The target was a tetratricopeptide repeat protein from the PVC group: MTPAELKQSALKDARPPAGLGEAALALWYLKKGDWDKSHAIAQDLHDAHGAWIHGLLHLIEGDLSNARYWFAEAGRPPVKPAQAEALWDEIATVVLA

The starting binder was an antibody Fv: VH: EVQLLESGPGLVKPSQTLSLTCTVSGGSVSDSKYRWSWIRQHPGKGLEWIGYIYKSDSTYYNPSLKSRVAMSVDTSKNQFSLTLSSVTAADTAVYYCARALRRYKGRLIWGQGTLVTVSS VL: DIQMTQSPSSLSASVGDRVTIACRASQSIFGFLNWYQQKPGKAPKLLIYAASKLESGVPSRFSGSGSGTDFTLTISSVRPEDFATYFCQQGFIFPLTFGQGTKVDIK

Predicted structure:
């Protein structure tokens, strides 16, 4: 599954595709606009991908200090809120590779 | 059940400062899940978001109004307030206070609204 | 700022009609889109949040869809109490912005 296919699924489908890894599932719910479900999955991952998605979630909600903390935990540079769409694409590319 | 009620003068003269207070019941202005917002609706026009106050001291104001807007919280009265300085007829609107869920930025619970007319 | 554009600005419908209102964002807002109903002299009332999630107590004839820039509110079979003005609102980036509204009138 490509990042474009994951994005299109979030646009069109009521349920996530079967067989997604948990990081991809968190990204699907985030693209769908379900912040709470995305956050629950990301915080339970306990790895660098989870931390990166966690940072994106806090960036979107506007908690910038917490977003910076989680980007650092992921070993990733901070981004501005206006860059959230590009960051989603970047994370999806890495997670789905 | 949270309820919000706007109060303040309905008529303000041009160049003066508009002041409004929102009284919150059934919840706390200090609750970290929520941002406390003001929105206005111009006659025959759409809605304009004015800004928020969060945790009594963190504010964000719409850039279109930023130089004229201030917000504050009175935790002892469970109220938050808006001032808008140097008003003109263009500031005539129904003013709503609202509770916004922080994580979805907007999912709003609205007060009844109060009409403020700016007129000589 | 993110511009929100609704279409149409107004429409007429008969009771029982399917009504569809479009909302377009000037840039991606993911699924962070809310829909409100406003009746004359009243405050807006939340119908849909997160593009497609129904607020508690809202009838199931209301539904929302979309993600990214293009969103739709649908009333599957309009009732007399649904004649109102509808607003979309992006909840993604401050300042929060609203569509200009769509007035739904009885035909």
């Amino acid at each position: 599954m490509t990042p474009a296919e994951l994005k299109q699924s979030a646009l069109k489908d009521a349920r996530p595709p079967a067989g997604l890894g948990e990081a991809a599932l968190a990204l699907w719910y985030l693209k769908k606009g379900d912040w709470d479900k995305s956050h629950a999955i990301a915080q339970d991952l306990h790895d660098a991908h989870g931390a990166w998605i966690h940072g994106l979630l806090h960036l979107i909600e506007g908690d910038l200090s917490n977003a910076r903390y989680w980007f650092a935990e992921a070993g990733r540079p901070p981004v501005k809120p206006a860059q959230a769409e590009a960051l989603w694409d970047e994370i999806a590319t890495v997670v789905l590779a | 059940e949270v309820q919000l009620l706007e109060s303040g003068p309905g008529l303000v003269k041009p160049s003066q400062t508009l002041s409004l207070t929102c009284t919150v019941s059934g919840g706390s202005v200090s609750d970290s899940k929520y941002r406390w917002s003001w929105i206005r609706q111009h006659p025959g026009k759409g809605l304009e978001w004015i800004g928020y106050i969060y945790k009594s001291d963190s504010t964000y104001y719409n850039p279109s109004l930023k130089s004229r807007v201030a917000m504050s919280v009175d935790t002892s009265k469970n109220q938050f307030s808006l001032t808008l300085s140097s008003v003109t007829a263009a500031d005539t609107a129904v003013y709503y206070c609202a509770r916004a869920l922080r994580r979805y930025k907007g999912r709003l619970i609205w007060g009844q609204g109060t009409l403020v007319t700016v007129s000589s | 700022d993110i511009q929100m554009t609704q279409s149409p600005s107004s429409l007429s419908a008969s009771v029982g009609d399917r009504v569809t209102i479009a909302c377009r964002a000037s840039q991606s807002i993911f699924g962070f889109l809310n829909w409100y109903q406003q009746k004359p002299g009243k405050a807006p009332k939340l119908l849909i949040y997160a593009a497609s999630k129904l607020e508690s107590g809202v009838p199931s004839r209301f539904s929302g869809s979309g993600s990214g820039t293009d969103f739709t509110l649908t009333i599957s079979s309009v009732r007399p109490e649904d004649f109102a003005t509808y607003f979309c609102q992006q909840g993604f980036i401050f300042p929060l912005t609203f569509g200009q509204g769509t007035k739904v009138d009885i035909k």

The site comprised a largely hydrophobic patch (L30, L56, I60, A84, W88) bordered by K31 and E85, the G33–D36 stretch containing W35, and the acidic E61–D63 segment. Target residues carry no prefix, while H: and L: mark the binder's heavy and light chains, each numbered sequentially. All structures and binding outcomes here were computed, and none came from an assay. Each design was compared with its parent, the best sequence up to that point.

Design 1 introduced H:R35D/L:I93A. H:R35, in CDR-H1, had hydrogen-bonded to the E61 backbone, and L:I93, in CDR-L3, had grazed P81 and A82. Placed in the parent, the edits shifted predicted binding very unfavorably. No reliable pose emerged, but an aspartate beside E61 may have been repelled.

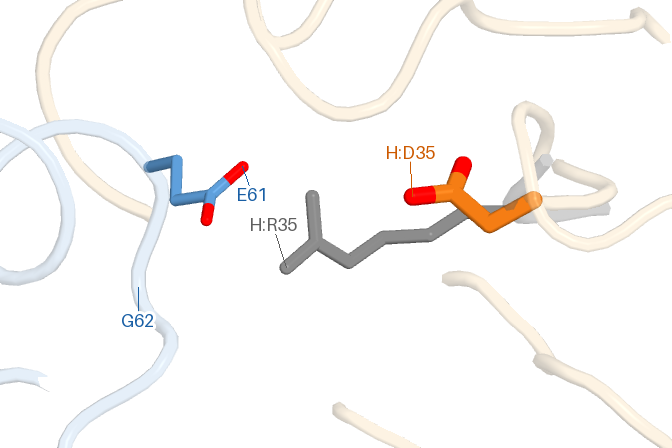
H:R35D beside E61 and G62, with the old side chain gray, the new one orange and target residues blue. These views use one predicted model apiece and draw its polar contacts as dashes; the discussion ignores those that don't recur across predictions.

Design 2 carried L:F30I/L:A50R. L:F30, in CDR-L1, had rested against L30, K31, I60, A84, E85 and W88, while L:A50, in CDR-L2, had skimmed K32 and G33. Modelled binding dropped sharply. The complex could not be placed with confidence; isoleucine perhaps underfilled the hydrophobic patch, or arginine crowded K32.

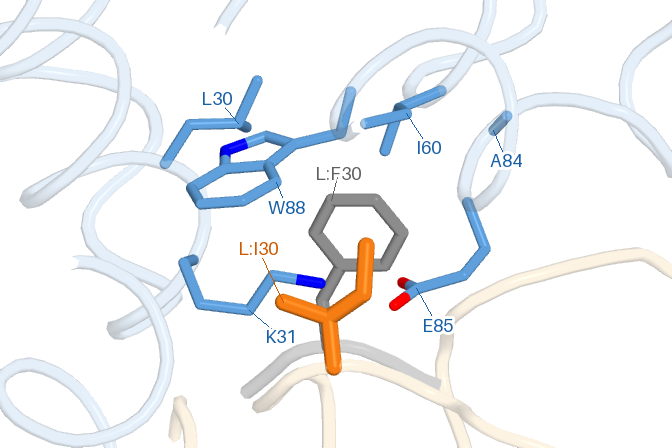
L:F30I laid onto the parent's pose, near L30, I60 and W88.

Design 3 combined L:F30G/L:F32L/L:A50N, changing the same positions plus L:F32, which had covered L30, G33, W35 and I60. It was expected to bind far less well than the parent. Its geometry was uncertain, though removing both CDR-L1 rings probably cost much nonpolar packing.

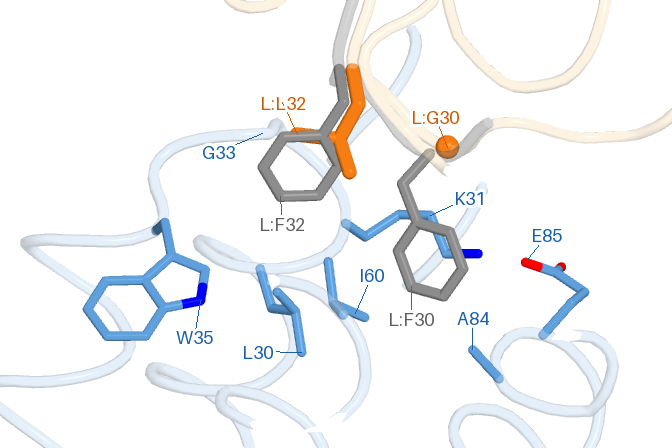
L:F30G/L:F32L laid onto the parent's pose, near L30, W35 and I60.

Design 4, L:F30Y/L:F32L, replaced both phenylalanines that met L30 and I60. The pair moved computed binding strongly in the unfavorable direction and gave no dependable pose. An aromatic residue at L:30 was thus not sufficient: either its added hydroxyl or the loss of the L:F32 ring could have been responsible.

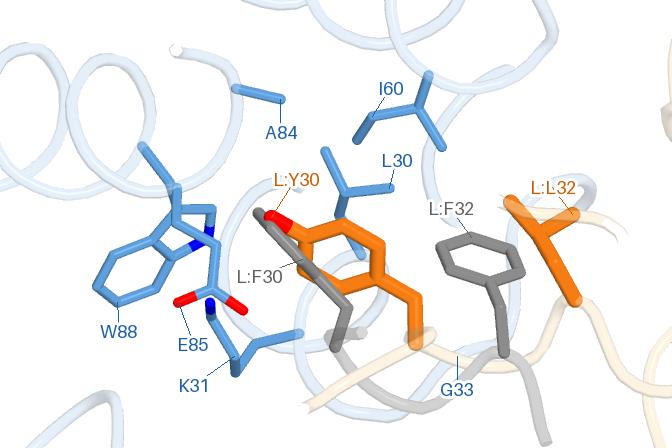
L:F30Y/L:F32L with L30, G33, I60 and W88.

Design 5 carried H:R103K/L:F30W/L:K53N. H:R103, in CDR-H3, had lain against W35 and paired with E61, L:F30 had occupied the hydrophobic patch, and L:K53, in CDR-L2, had formed a salt bridge with D34. Predicted binding rose, and this design became the parent.

L:W30 kept the phenylalanine's contacts, reached L56 and hydrogen-bonded to E85. H:K103 stayed on W35 but paired with D36, while L:N53 made no lasting contact. Elsewhere, L:F32 lost W35, L:F92 lost A84, and framework residue L:S67 lost its hydrogen bond to the K31 backbone. The larger indole, with its NH donor, plausibly suited a nonpolar patch with an acidic rim, although its contribution was not isolated.

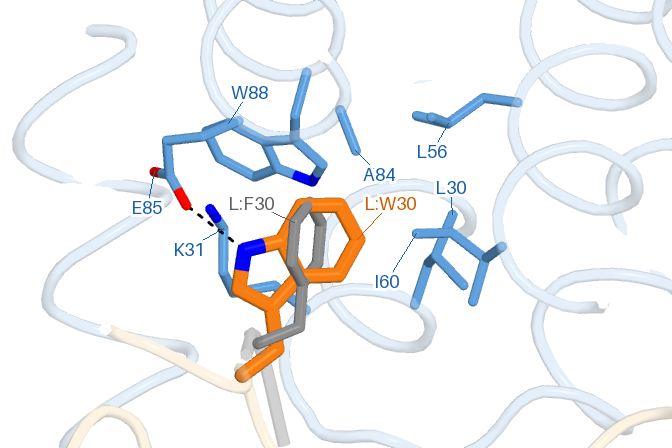
L:F30W among L30, L56, I60, E85 and W88.

Design 6 introduced H:K103H/L:S28T. H:K103 had engaged W35 and D36, and L:S28, in CDR-L1, had only brushed E85 in the parent. The variant was expected to surpass the parent in binding, and both edits were carried forward. H:H103 remained on W35 and hydrogen-bonded to D36, while L:T28 packed against E85. E61 also gained a salt bridge from H:R35 and packing from H:R102. A closer fit at several points may have outweighed the lost lysine charge.

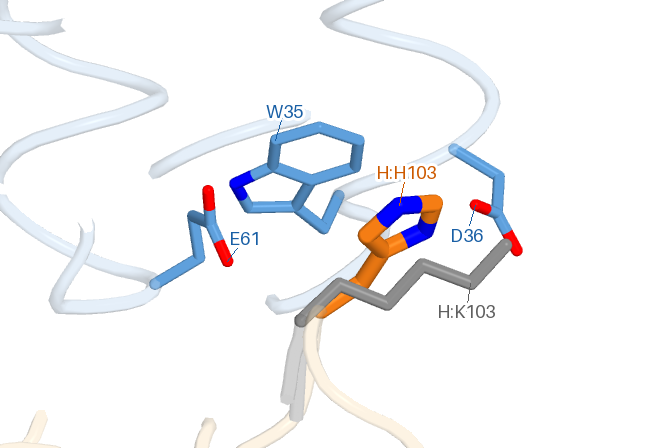
H:K103H with W35, D36 and E61.

Design 7 combined H:Y104H/L:W30V/L:G31L. H:Y104, in CDR-H3, had packed against W35 and D36, hydrogen-bonding to both backbones and the D36 side chain. L:W30 had filled the hydrophobic patch, and L:G31 had bonded backbone to backbone with K31. In the parent, these edits shifted modelled binding far downward. No trustworthy pose remained; valine was probably too small for the patch, and leucine possibly too bulky for the glycine's place.

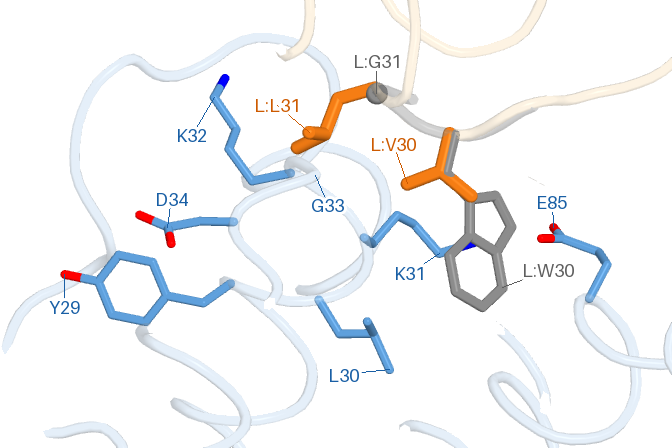
L:W30V/L:G31L laid onto the parent's pose, near L30, K31, G33 and E85.

Design 8, H:Y104I/L:W30N, replaced the tyrosine on W35 and D36 and the tryptophan spanning L30, I60 and W88. Computed binding fell steeply. New contacts could not be assigned, but both broad aromatic surfaces were gone, and asparagine seemed a poor partner for nonpolar residues.

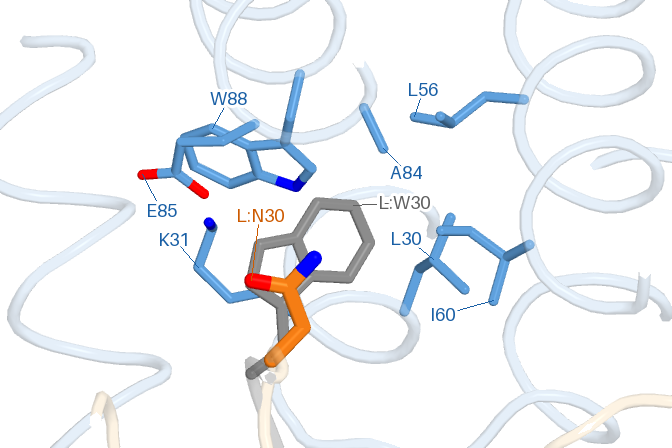
L:W30N laid onto the parent's pose, near L30, L56, I60 and W88.

Design 9 carried H:R35Y/H:R102Q/L:F94Y. Both arginines had formed salt bridges with E61, and L:F94, in CDR-L3, had grazed E61 and G62. The variant was expected to fall short of the parent in binding. H:Q102 packed against E61 and hydrogen-bonded to it, whereas both tyrosines made only glancing contact. Neutral donors apparently did not replace positive charge at this acidic segment.

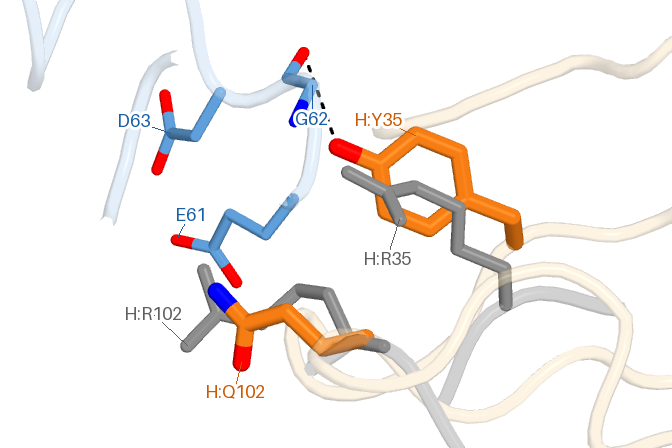
H:R35Y/H:R102Q beside E61, G62 and D63.

Design 10 introduced L:G31V/L:F92V. L:G31 had bonded to the K31 backbone, and L:F92, in CDR-L3, had leaned on I60. The edits produced a large unfavorable shift in predicted binding, with no well-defined pose. Branched valine may have obstructed the close backbone approach at L:31, or left I60 less covered at L:92.

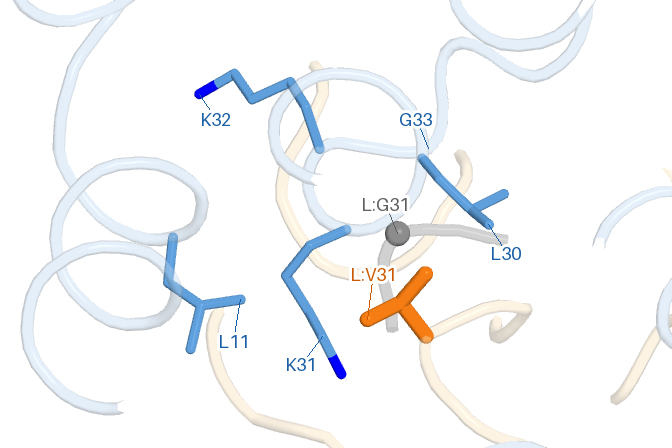
L:G31V near L11, K31, K32 and G33.

Design 11, H:Y104D/L:I93V, altered the tyrosine on W35 and D36 and the isoleucine that skimmed P81 and A82. Binding dropped, according to the model. Neither new residue held a stable contact, and the H:R35 salt bridge, H:R102 packing on E61 and L:T28 packing on E85 disappeared. Aspartate was probably too short, and it shared the charge of D36.

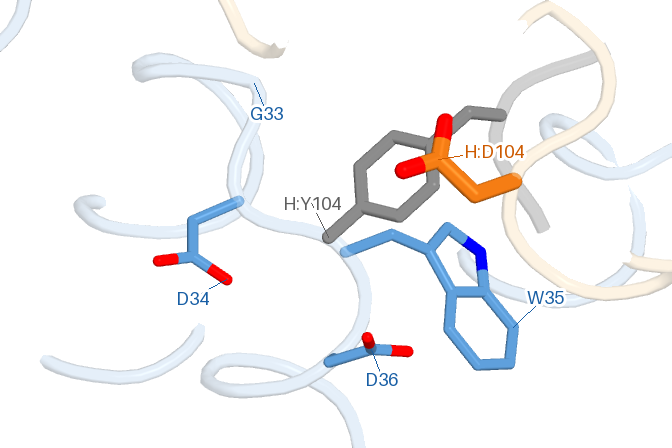
H:Y104D with D34, W35 and D36.

Design 12 combined H:R35E/H:Y104R/L:F94G. H:R35 had paired with E61, H:Y104 had held W35 and D36, and L:F94 had brushed E61 and G62. Weaker binding than the parent's was expected. H:R104 packed against W35 and D36 and formed a salt bridge with the latter, but lacked the tyrosine's backbone bonds. H:E35 lay close to E61, and L:G94 made no steady contact. H:H103 traded its D36 bond for contacts with E61, while H:R102 and L:T28 lost packing. Repulsion between the glutamates and the lost bonds likely outweighed the new salt bridge.

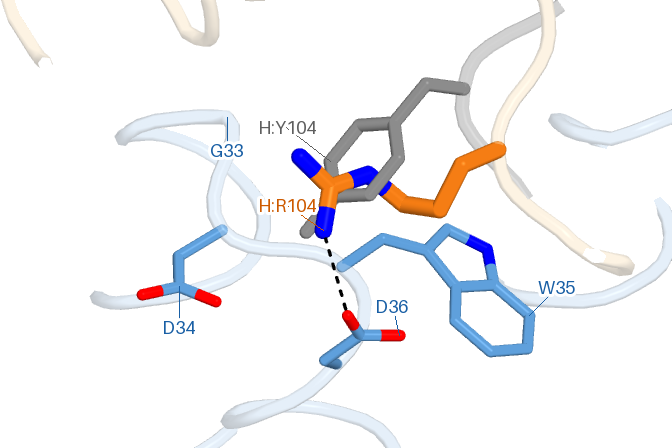
H:Y104R with D34, W35 and D36.

Design 13 carried H:Y104E/L:F32Q. H:Y104 had contacted W35 and D36, and in this parent L:F32 had met L30, G33, W35 and I60. Together the edits shifted computed binding heavily for the worse. The pose was unresolved, but an acid near D36 and an amide against nonpolar residues were both plausible liabilities.

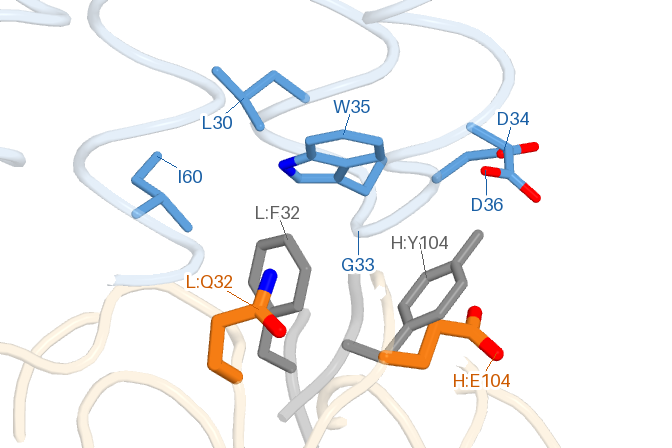
H:Y104E/L:F32Q with L30, W35, D36 and I60.

Design 14 introduced H:Y104H/L:G31D, at residues that had bonded to the backbone of W35 and D36, and of K31, respectively. Predicted binding declined sharply, leaving no credible pose. Histidine may have lacked the tyrosine's reach, and aspartate may not have fitted where glycine had.

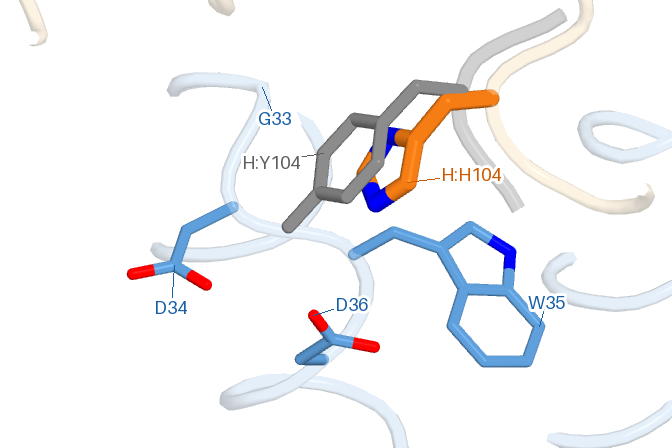
H:Y104H laid onto the parent's pose, near D34, W35 and D36.

Design 15 combined L:G31F/L:F32I/L:I93G. L:G31 had bonded to K31, L:F32 had covered L30, G33, W35 and I60, and L:I93 had scarcely reached P81 and A82. The variant was expected to trail the parent in binding by a wide margin. Its contacts were indeterminate. Every replacement of L:G31 had fared similarly, suggesting little room for a side chain, though each came with other edits.

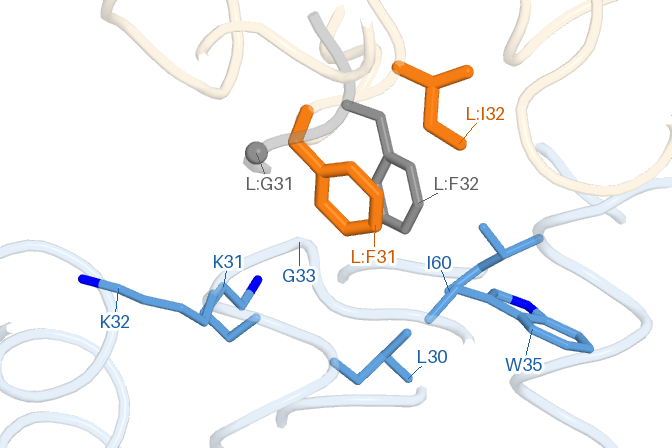
L:G31F/L:F32I with L30, K31, W35 and I60.

Design 16, H:R35L/H:R102V/L:F94L, replaced the arginines paired with E61 and the phenylalanine grazing E61 and G62. Placed in the parent, the edits shifted modelled binding very unfavorably. No reliable complex was obtained; aliphatic side chains presumably left E61 without a charged or hydrogen-bonding partner at these positions.

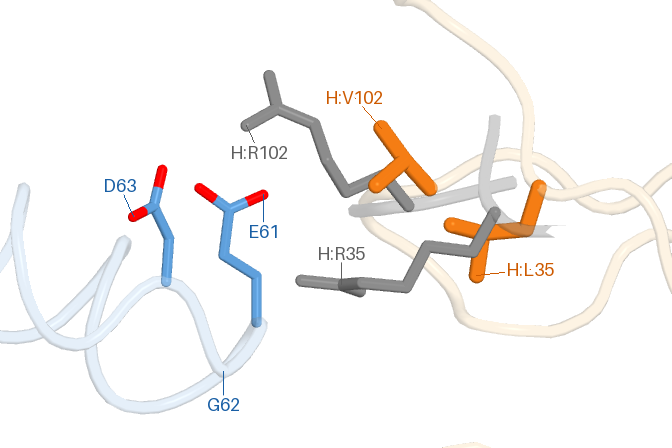
H:R35L/H:R102V beside E61, G62 and D63.

The best design overall was design 6, which differed from the start by H:R103H/L:S28T/L:F30W/L:K53N: VH: EVQLLESGPGLVKPSQTLSLTCTVSGGSVSDSKYRWSWIRQHPGKGLEWIGYIYKSDSTYYNPSLKSRVAMSVDTSKNQFSLTLSSVTAADTAVYYCARALRHYKGRLIWGQGTLVTVSS VL: DIQMTQSPSSLSASVGDRVTIACRASQTIWGFLNWYQQKPGKAPKLLIYAASNLESGVPSRFSGSGSGTDFTLTISSVRPEDFATYFCQQGFIFPLTFGQGTKVDIK

It was predicted to bind better than the starting Fv, and its interface was modelled with moderate confidence.

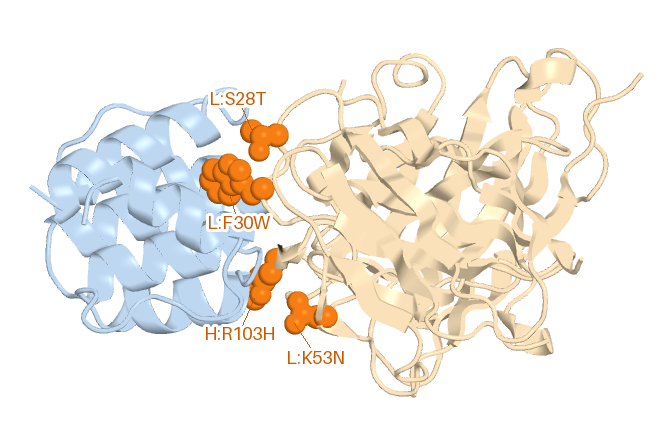
The final complex, with the target pale blue, the binder pale orange and side chains that differ from the start as orange spheres.

Because edits always came in groups, the preferences at single positions remained inferences. On the hydrophobic patch, the predictions favored large aromatics: tryptophan at L:30, which also bonded to E85, supported by phenylalanines at L:32 and L:92, with glycine at L:31 allowing a backbone bond to K31. At W35 and D36 they favored rings that could both pack and hydrogen-bond, namely H:Y104 and H:H103. At E61 they favored the positive charges of H:R35 and H:R102, alongside the unedited H:K105, which bonded to the I60 backbone. Threonine at L:28 added packing at the rim, and the L:K53 salt bridge appeared dispensable. They disfavored shrinking the CDR-L1 aromatics, adding a side chain at L:31, removing the H:35 and H:102 arginines, and placing acids near D36 or E61.